The target is a cyclophilin-like domain-containing protein from Micrococcales.

Target sequence: MLNRRHVLPALVAVLALTGCATAERAVTSGSTPTAAPPSPSSTVPSLSDLANGDVVPDTDGTPLTLTVGDRVVTARLNDTPAARALAEQLPLTLAFDDLNAVEKTAPLASPPSMAGMPSGDDPEVGDIGLWAPSGDLVLYYGDVGYWDGIARLGTFDDVEAIASLTGPFTGTLALG

Starting binder: MSELERMFEEAERLIEEIGYEFLTPEEQRLYQEVKANRGNIDARKIRMLQVAVHQAKKRKAAQ

Modelled complex:
């Protein structure tokens, strides 16, 4: 059977919640306050994009550059505890090697802890990660599946530039 | 049981479910090396084995 089906789930639903809009400027209801503490996550001014805008693509974050020889690859960290701990150590010069033609790995001298991170993750191509059991920084350029011990720290651009490097290489990762 | 040993046992279980023949010869050698050293498992070799298991699953699904 050719079908088939093994592919289907294609869809991802990205939800963007946009609060409302421009409400009218109506008045402020008299006594400013409050709108309602009742709801916990009260979104007060729900309006607009503001309240919602939290559905941001994961590419927002602290800017980085990874320099390899003459090439500079732009990247960014996400806002997780492990990513913040990595940022405090930058710049770092890292010795990368290839693993299984799906990722480039470099040992960290002081790897971030997993405190505050999920126990594992399923990184995507273009993610920057941590392999916690050995303390390696990872640049994913192939599909590796979900595994405990992986933390996602950010993303990098120009995946092909990294994927095409052969052999070990040194890269300098820095803020900015 | 250590975390790395538990990770190895899960990989071993998956290889048995997928089928050893879906590992490449190099991946089979890695699996046997880790299996022979399960009293002293290297974290990087577990990572390599995990990637090998994922690739074997994809090869099986593609046939």
């Amino acid at each position: 059977m050719l079908n088939r089906r093994h592919v289907l789930p294609a869809l991802v639903a990205v939800l963007a919640l946009t609060g409302c809009a421009t409400a009218e400027r109506a008045v402020t209801s008299g006594s400013t306050p409050t709108a309602a503490p009742p709801s916990p996550s009260s979104t007060v001014p729900s309006l607009s994009d503001l309240a919602n805008g939290d559905v941001v693509p994961d590419t927002d974050g602290t800017p980085l550059t990874l320099t390899v020889g003459d090439r500079v690859v732009t990247a960014r960290l996400n806002d997780t505890p492990a990513a913040r701990a990595l940022a405090e150590q930058l710049p770092l010069t890292l010795a990368f090697d290839d693993l299984n033609a799906v990722e480039k790995t470099a040992p960290l001298a002081s790897p971030p802890s997993m405190a505050g991170m999920p126990s594992g993750d399923d990184p995507e191509v273009g993610d920057i990660g941590l392999w916690a059991p050995s303390g390696d920084l990872v640049l994913y350029y192939g599909d590796v599946g979900y595994w405990d011990g992986i933390a996602r720290l950010g993303t990098f651009d120009d995946v092909e530039a990294i994927a095409s490097l052969t052999g070990p290489f040194t890269g300098t990762l820095a803020l900015g | 049981m250590s975390e790395l040993e538990r990770m190895f046992e899960e990989a071993e279980r998956l290889i048995e479910e997928i089928g050893y023949e879906f590992l490449t010869p190099e991946e089979q050698r890695l699996y046997q090396e880790v299996k022979a050293n399960r009293g002293n498992i290297d974290a990087r070799k577990i990572r390599m084995l995990q990637v090998a298991v994922h690739q074997a699953k994809k090869r099986k699904a593609a046939q």

All structures and binding effects described here are predicted by computer, and none has been measured in a laboratory.

In the binder, L14 on helix 1 rests against target W147, while R47 on helix 3 lies against target L99 and W131 and forms a salt bridge with E103. What do L14I and R47V do together?

Prediction: The mutant ranks far worse than the starting design and cannot be placed reliably on the target. Valine lacks arginine's reach and charge, a plausible cause, though L14I may contribute.

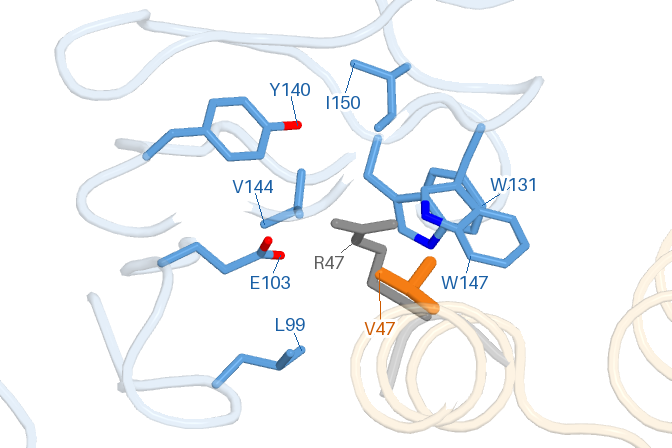
R47V overlaid on the earlier pose near target L99, E103 and W131, with the old side chain gray, the new one orange and target residues blue. Dashes in these pictures mark polar contacts in a single prediction; the discussion ignores those that don't recur across predictions.

Binder I46 only grazes target W131, while Q50 contacts both W131 and W147. How does a mutant with I46M and Q50V fare?

Prediction: Predicted affinity decreases sharply. M46 makes no lasting contact, and V50 keeps only target W147. Valine may be too short to span both tryptophans.

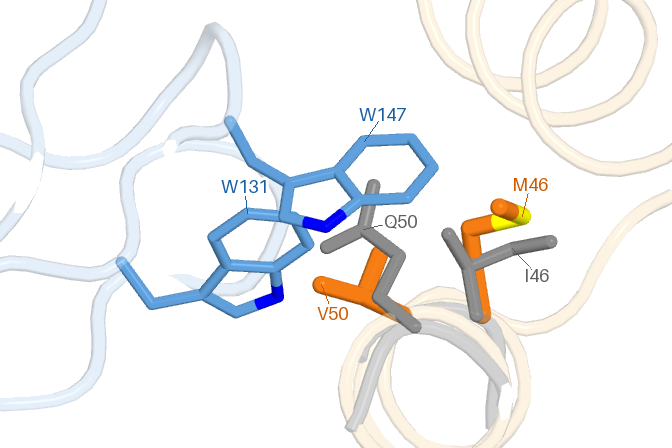
Q50V and I46M beside target W131 and W147.

Binder R6 has no lasting target contact, M48 touches target L99, and H54 hydrogen-bonds to target D143 while resting on the D143–G145 loop. What if R6N, M48Q and H54T accompany R47V at the salt-bridging arginine?

Prediction: This combination ranks far worse, with no dependable binding geometry. Losing the charge that pairs with target E103 is again a suspect, but the four effects cannot be separated.

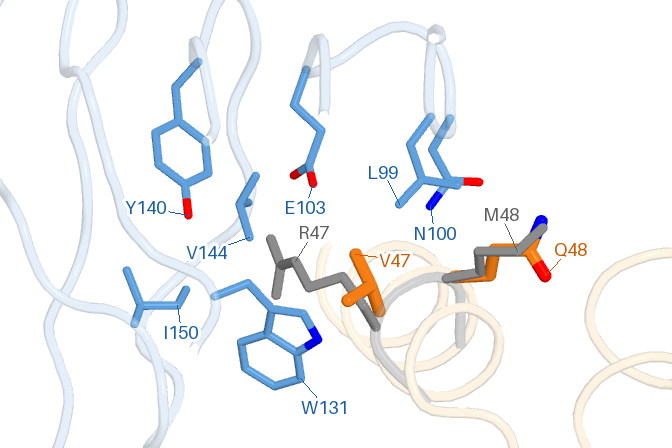
R47V and M48Q with target L99, N100, E103 and W131.

Binder R44 hydrogen-bonds to target T105, and K58 forms a salt bridge with target D143. What follows from R44V and K58G, plus L14I and M48F at the contacts with target W147 and L99?

Prediction: There is a large decrease in predicted affinity, and the binder's placement becomes uncertain. Removing two positive charges facing an acidic surface could matter, as could glycine's tendency to loosen a helix.

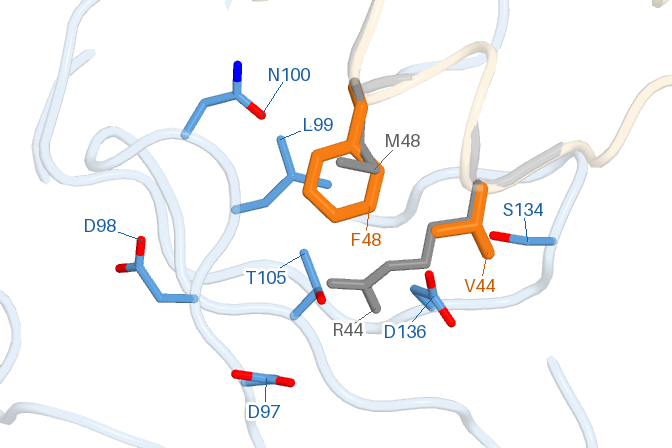
M48F and R44V overlaid on the earlier pose near target L99, N100 and T105.

What happens when M48Y puts an aromatic ring at the binder's contact with target L99, and H54V replaces the histidine bonded to target D143?

Prediction: The mutant ranks far worse. Y48 still meets target L99, but V54 only brushes the loop, and binder R44 and Q55 lose their hydrogen bonds. A small nonpolar residue at 54 probably suits this loop poorly, since it cannot bond to the aspartate.

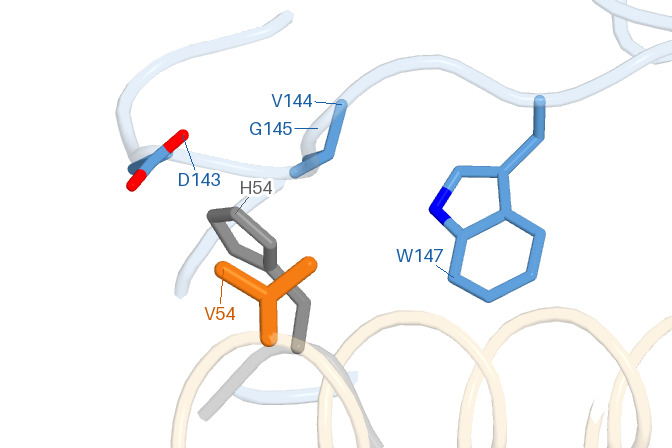
H54V beside target D143, V144, G145 and W147.

Binder R47 pairs with target E103, and both R47 and M48 touch target L99. What is the effect of R47K with M48L?

Prediction: Predicted affinity decreases greatly. K47 retains the salt bridge and packing, and L48 touches target L99 and N100, but binder R44 and Q55 lose hydrogen bonds and V51 leaves target L99. Arginine's broad, flat tip may position the helix in a way lysine cannot, although neither mutation is tested alone.

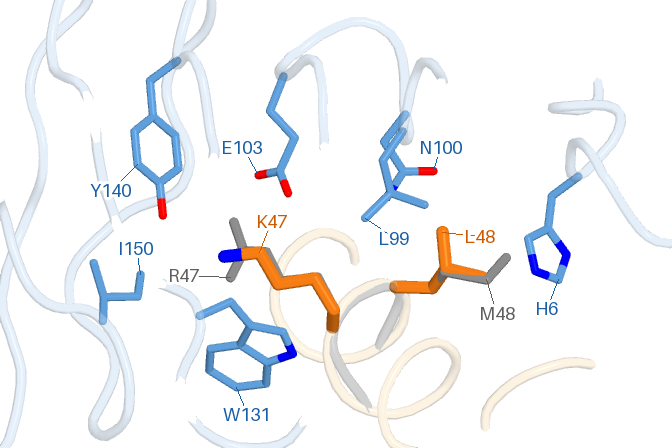
R47K and M48L near target L99, N100, E103 and W131, with the old binder overlaid on the new pose.

Binder V53 sits against target W147. How does V53Y rank when paired with M48L at the contact with target L99?

Prediction: It ranks worse. Both new side chains keep their partners, while binder R44 loses its hydrogen bond to target T105. These contacts do not clearly explain the decline.

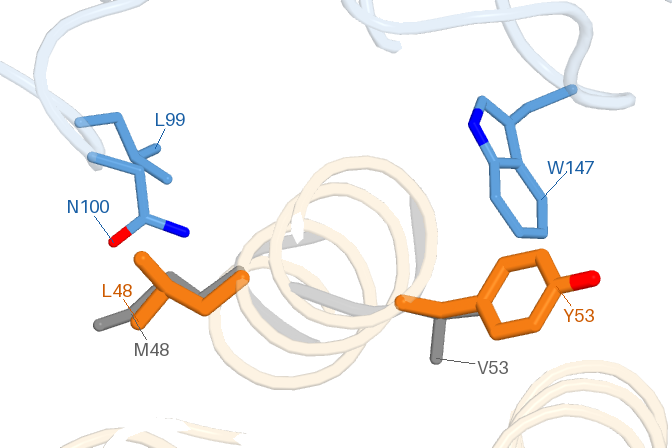
M48L and V53Y with target L99, N100 and W147.

Binder A43 lies against target P133 and S134, and Q50 spans target W131 and W147. What do A43K and Q50Y bring?

Prediction: The pair ranks far worse, and no reliable complex emerges. Both replacements are bulkier, so either might crowd helix 3 away from the target.

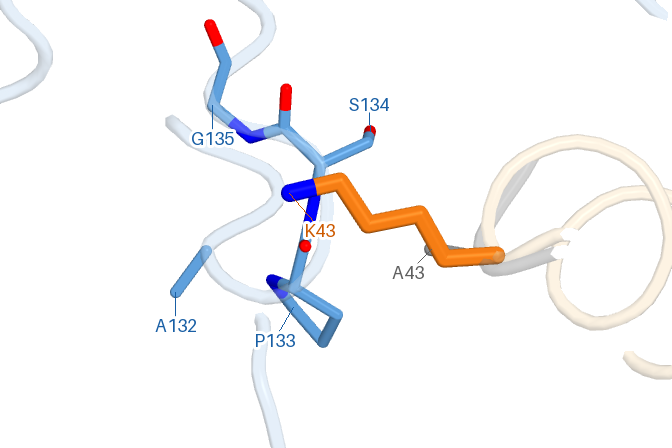
A43K overlaid on the earlier pose beside target A132, P133, S134 and G135.

On helix 1, binder A11 makes no sustained target contact, while M48 on helix 3 touches target L99. What results from A11M and M48K?

Prediction: Predicted affinity increases, and this mutant replaces the start as the best design so far. M11 reaches target W147, and K48 keeps target L99 while adding a backbone hydrogen bond with N100. Either gain could be responsible. Binder R44 loses its bond to target T105 here too, so that bond appears dispensable.

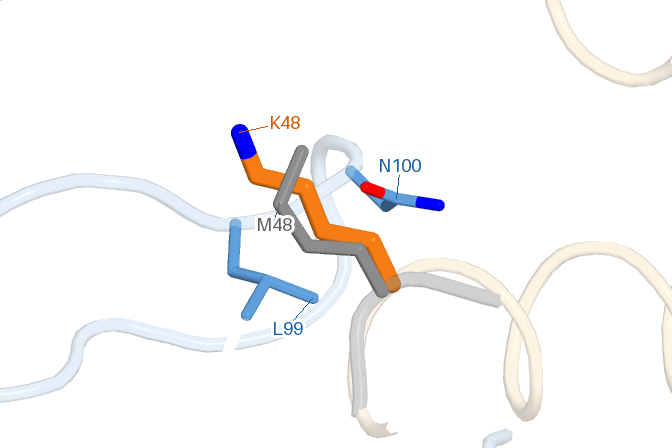
M48K next to target L99 and N100.

With M11 and K48 carried forward, binder R47 and K58 still form salt bridges with target E103 and D143, respectively. How do R47I and K58L change the ranking?

Prediction: The mutant ranks far worse than the best design so far and has no trustworthy pose. Hydrocarbon side chains cannot pair with either acid, which likely accounts for the drop.

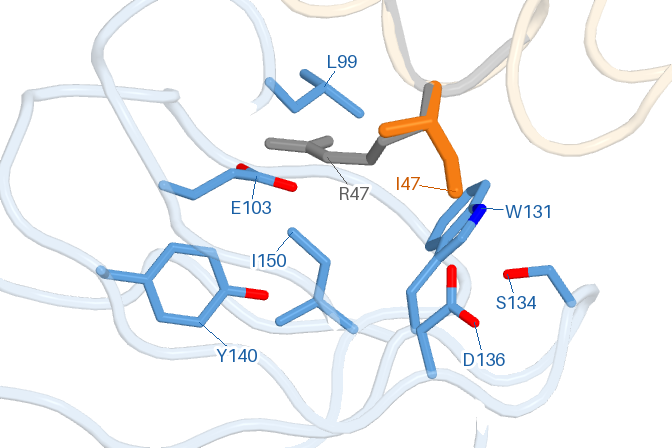
R47I overlaid on the earlier pose among target L99, E103, W131 and D136.

Suppose the same two salt-bridging binder residues instead undergo R47E and K58M. What happens?

Prediction: Predicted affinity decreases steeply, and the binding arrangement is unresolved. Glutamate at 47 would face target E103 and nearby D136, so repulsion may compound the loss of both positive charges.

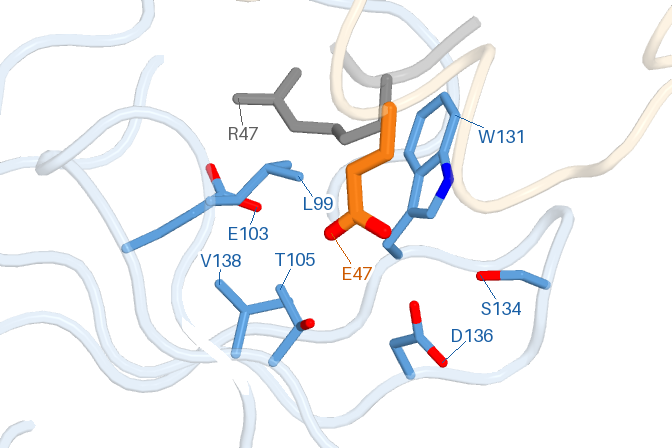
R47E with target L99, E103, T105, W131 and D136.

What about R47I, at the binder's link to target E103, together with H54F, at its hydrogen bond to target D143?

Prediction: This mutant also ranks far worse and cannot be positioned with confidence. Phenylalanine keeps a ring but lacks histidine's bonding nitrogens. Its share is unclear, since every mutant lacking R47 fares badly.

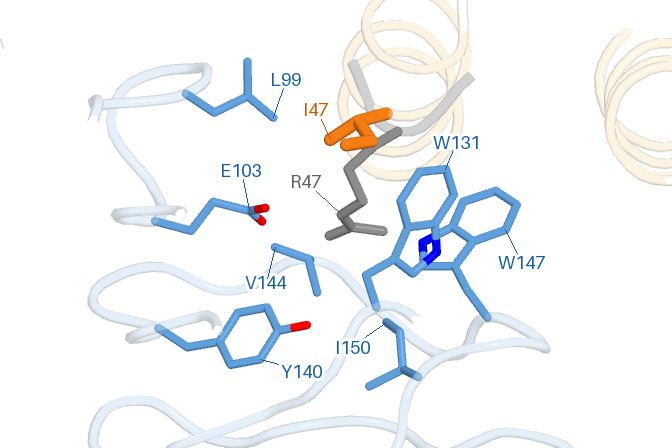
R47I near target L99, E103, W131 and W147.

Binder A43 touches target P133 and S134 and, in the best design so far, has a backbone hydrogen bond with W131. What does A43D do alone?

Prediction: It ranks better and is carried forward. D43 hydrogen-bonds to target W131 and S134, and binder R47 gains bonds with target N100 and T105, although R44 loses a salt bridge with target D136. A short hydrogen-bond acceptor seems well matched to the donor groups of tryptophan and serine.

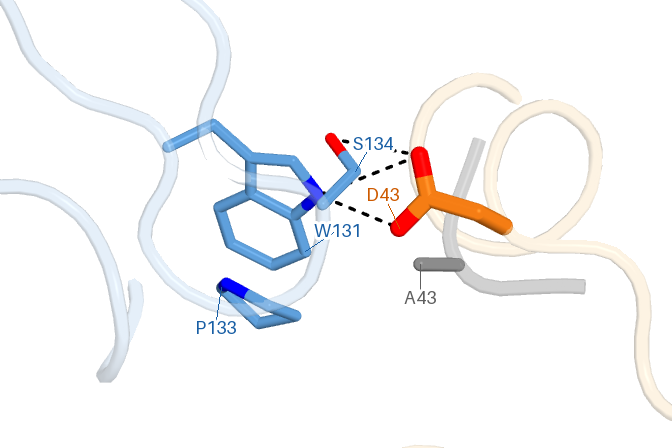
A43D beside target W131, P133 and S134.

Binder M7 contacts target W131 and P133, E10 has no regular partner, V53 touches target W147, and H54 bonds to target D143. How do M7S, E10Q, V53I and H54N fare together?

Prediction: Predicted affinity increases, and all four join the best design so far. S7 makes only faint contact, but Q10 lies against target W147 and D148 and bonds to the D148 backbone. I53 stays on target W147, and N54 bonds to both the backbone and side chain of target D143. Removing a negative charge near D148 and adding hydrogen bonds may both help, but no single mutation can be credited.

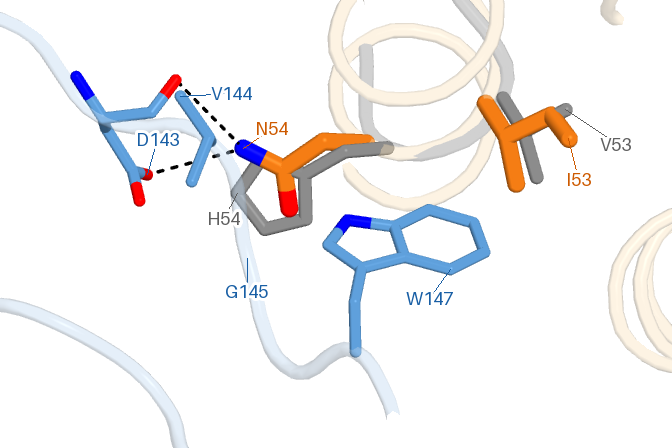
H54N and V53I with target D143, V144, G145 and W147.

Binder Q50 still lies across target W131 and W147. What is the effect of Q50M?

Prediction: The ranking is essentially unchanged, so Q50 stays. M50 touches both tryptophans and also target I150. With the earlier valine and tyrosine mutants, this suggests that a long, slender shape matters more here than polarity.

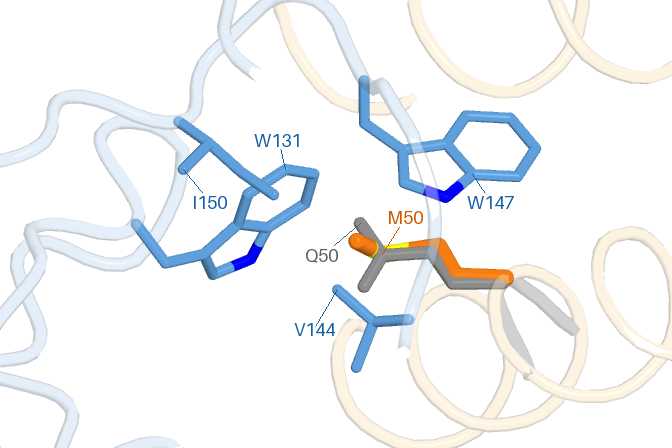
Q50M among target W131, V144, W147 and I150.

Binder I53 rests on target W147. How does I53K compare?

Prediction: Predicted affinity decreases. K53 still meets target W147, but binder I46 and Q50 lose their contacts with target W131. Isoleucine's compact, nonpolar side chain may seat the helix better than flexible, charged lysine.

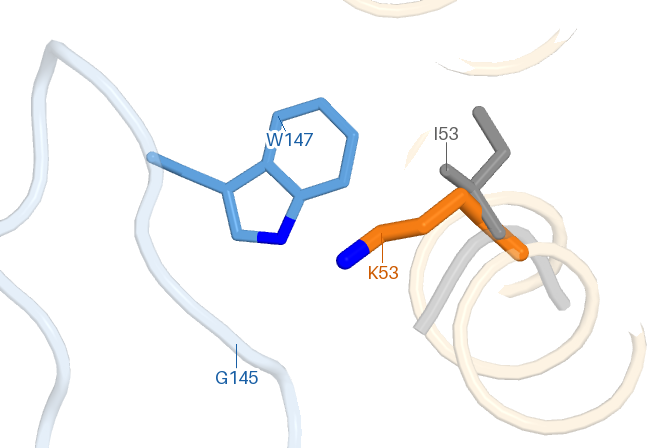
I53K next to target G145 and W147.

In the best design so far, binder I46 sits against target W131. What does shortening it with I46V do?

Prediction: Predicted affinity holds about steady, and I46 is retained. V46 only skims the tryptophan, suggesting that this contact contributes little.

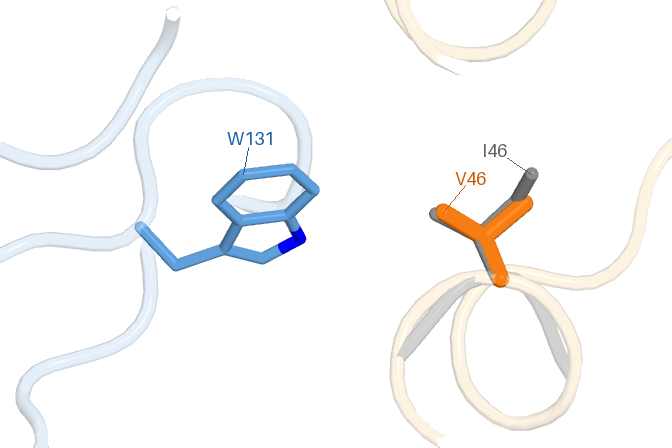
I46V beside target W131.

Binder E3 touches target P133, L14 and I53 contact target W147, and D43 bonds to target W131. What comes of combining E3K, L14N, D43E and I53V?

Prediction: The result ranks far worse. K3 and V53 keep their partners, but N14 nearly loses target W147. E43 bonds to target W131 and S134 while bringing its charge close to D136. Reduced nonpolar packing and repulsion between the acids are both plausible causes.

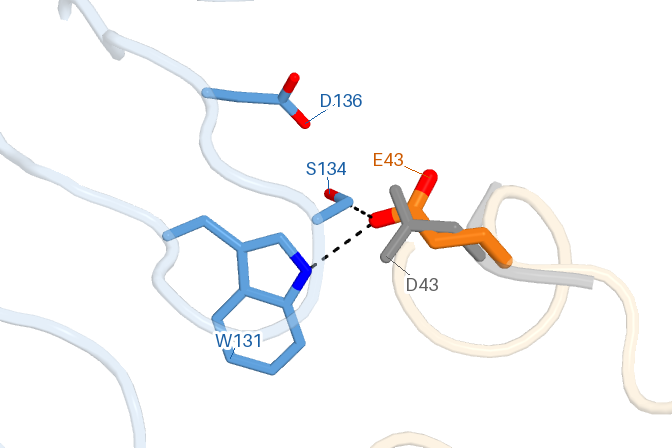
D43E with target W131, S134 and D136.

Binder S7 makes only glancing contact with target W131 and P133. How does S7D rank?

Prediction: It ranks worse. D7 brushes those residues and target D148, while binder Q10 loses its contacts with target W147 and D148, including the hydrogen bond. A negative charge near D148 probably pushes this part of helix 1 away.

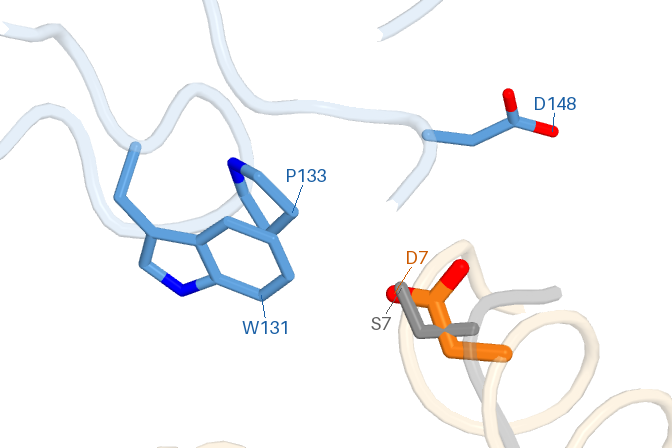
S7D near target W131, P133 and D148.

The best design overall carries M7S, E10Q, A11M, A43D, M48K, V53I and H54N. It ranks far better than the start, and its interface is predicted with confidence.

Final binder: MSELERSFEQMERLIEEIGYEFLTPEEQRLYQEVKANRGNIDDRKIRKLQVAINQAKKRKAAQ

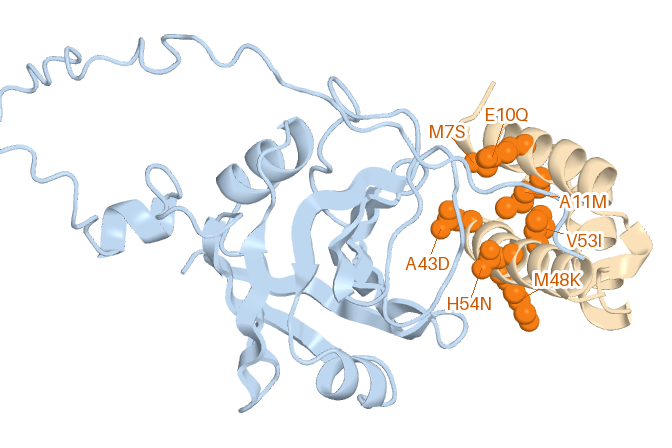
The whole final complex, with the target pale blue, the binder pale orange and side chains that differ from the start as orange spheres.

The predictions favor a binder whose helix 3 carries most of the interface, centered on arginine at 47. In the final design, R47 lies against target L99 and W131, forms salt bridges with E103 and D136, and hydrogen-bonds with N100 and T105. Every mutant that replaces it ranks far worse, even with lysine, though each also carries other mutations.

Around it, the favored polar residues are aspartate at binder position 43, bonding to target W131, and a hydrogen-bonding side chain such as asparagine at 54, facing target D143. Binder R44 and K58 pair with target D97 and D143, and K48 meets target N100, but their separate contributions are untested. Target W147 appears to prefer nonpolar company from binder M11, L14 and I53, with neutral Q10 alongside. Binder position 50 accepts glutamine or methionine across the two tryptophans, and 46 accepts isoleucine or valine.

The predictions argue directly against aspartate at binder position 7 and lysine at 53. With less certainty, because the mutations come in groups, they also disfavor replacing R47 or K58, putting a nonpolar residue at 54, using valine or tyrosine at 50, lengthening the side chain at 43 beyond aspartate, or making position 14 polar.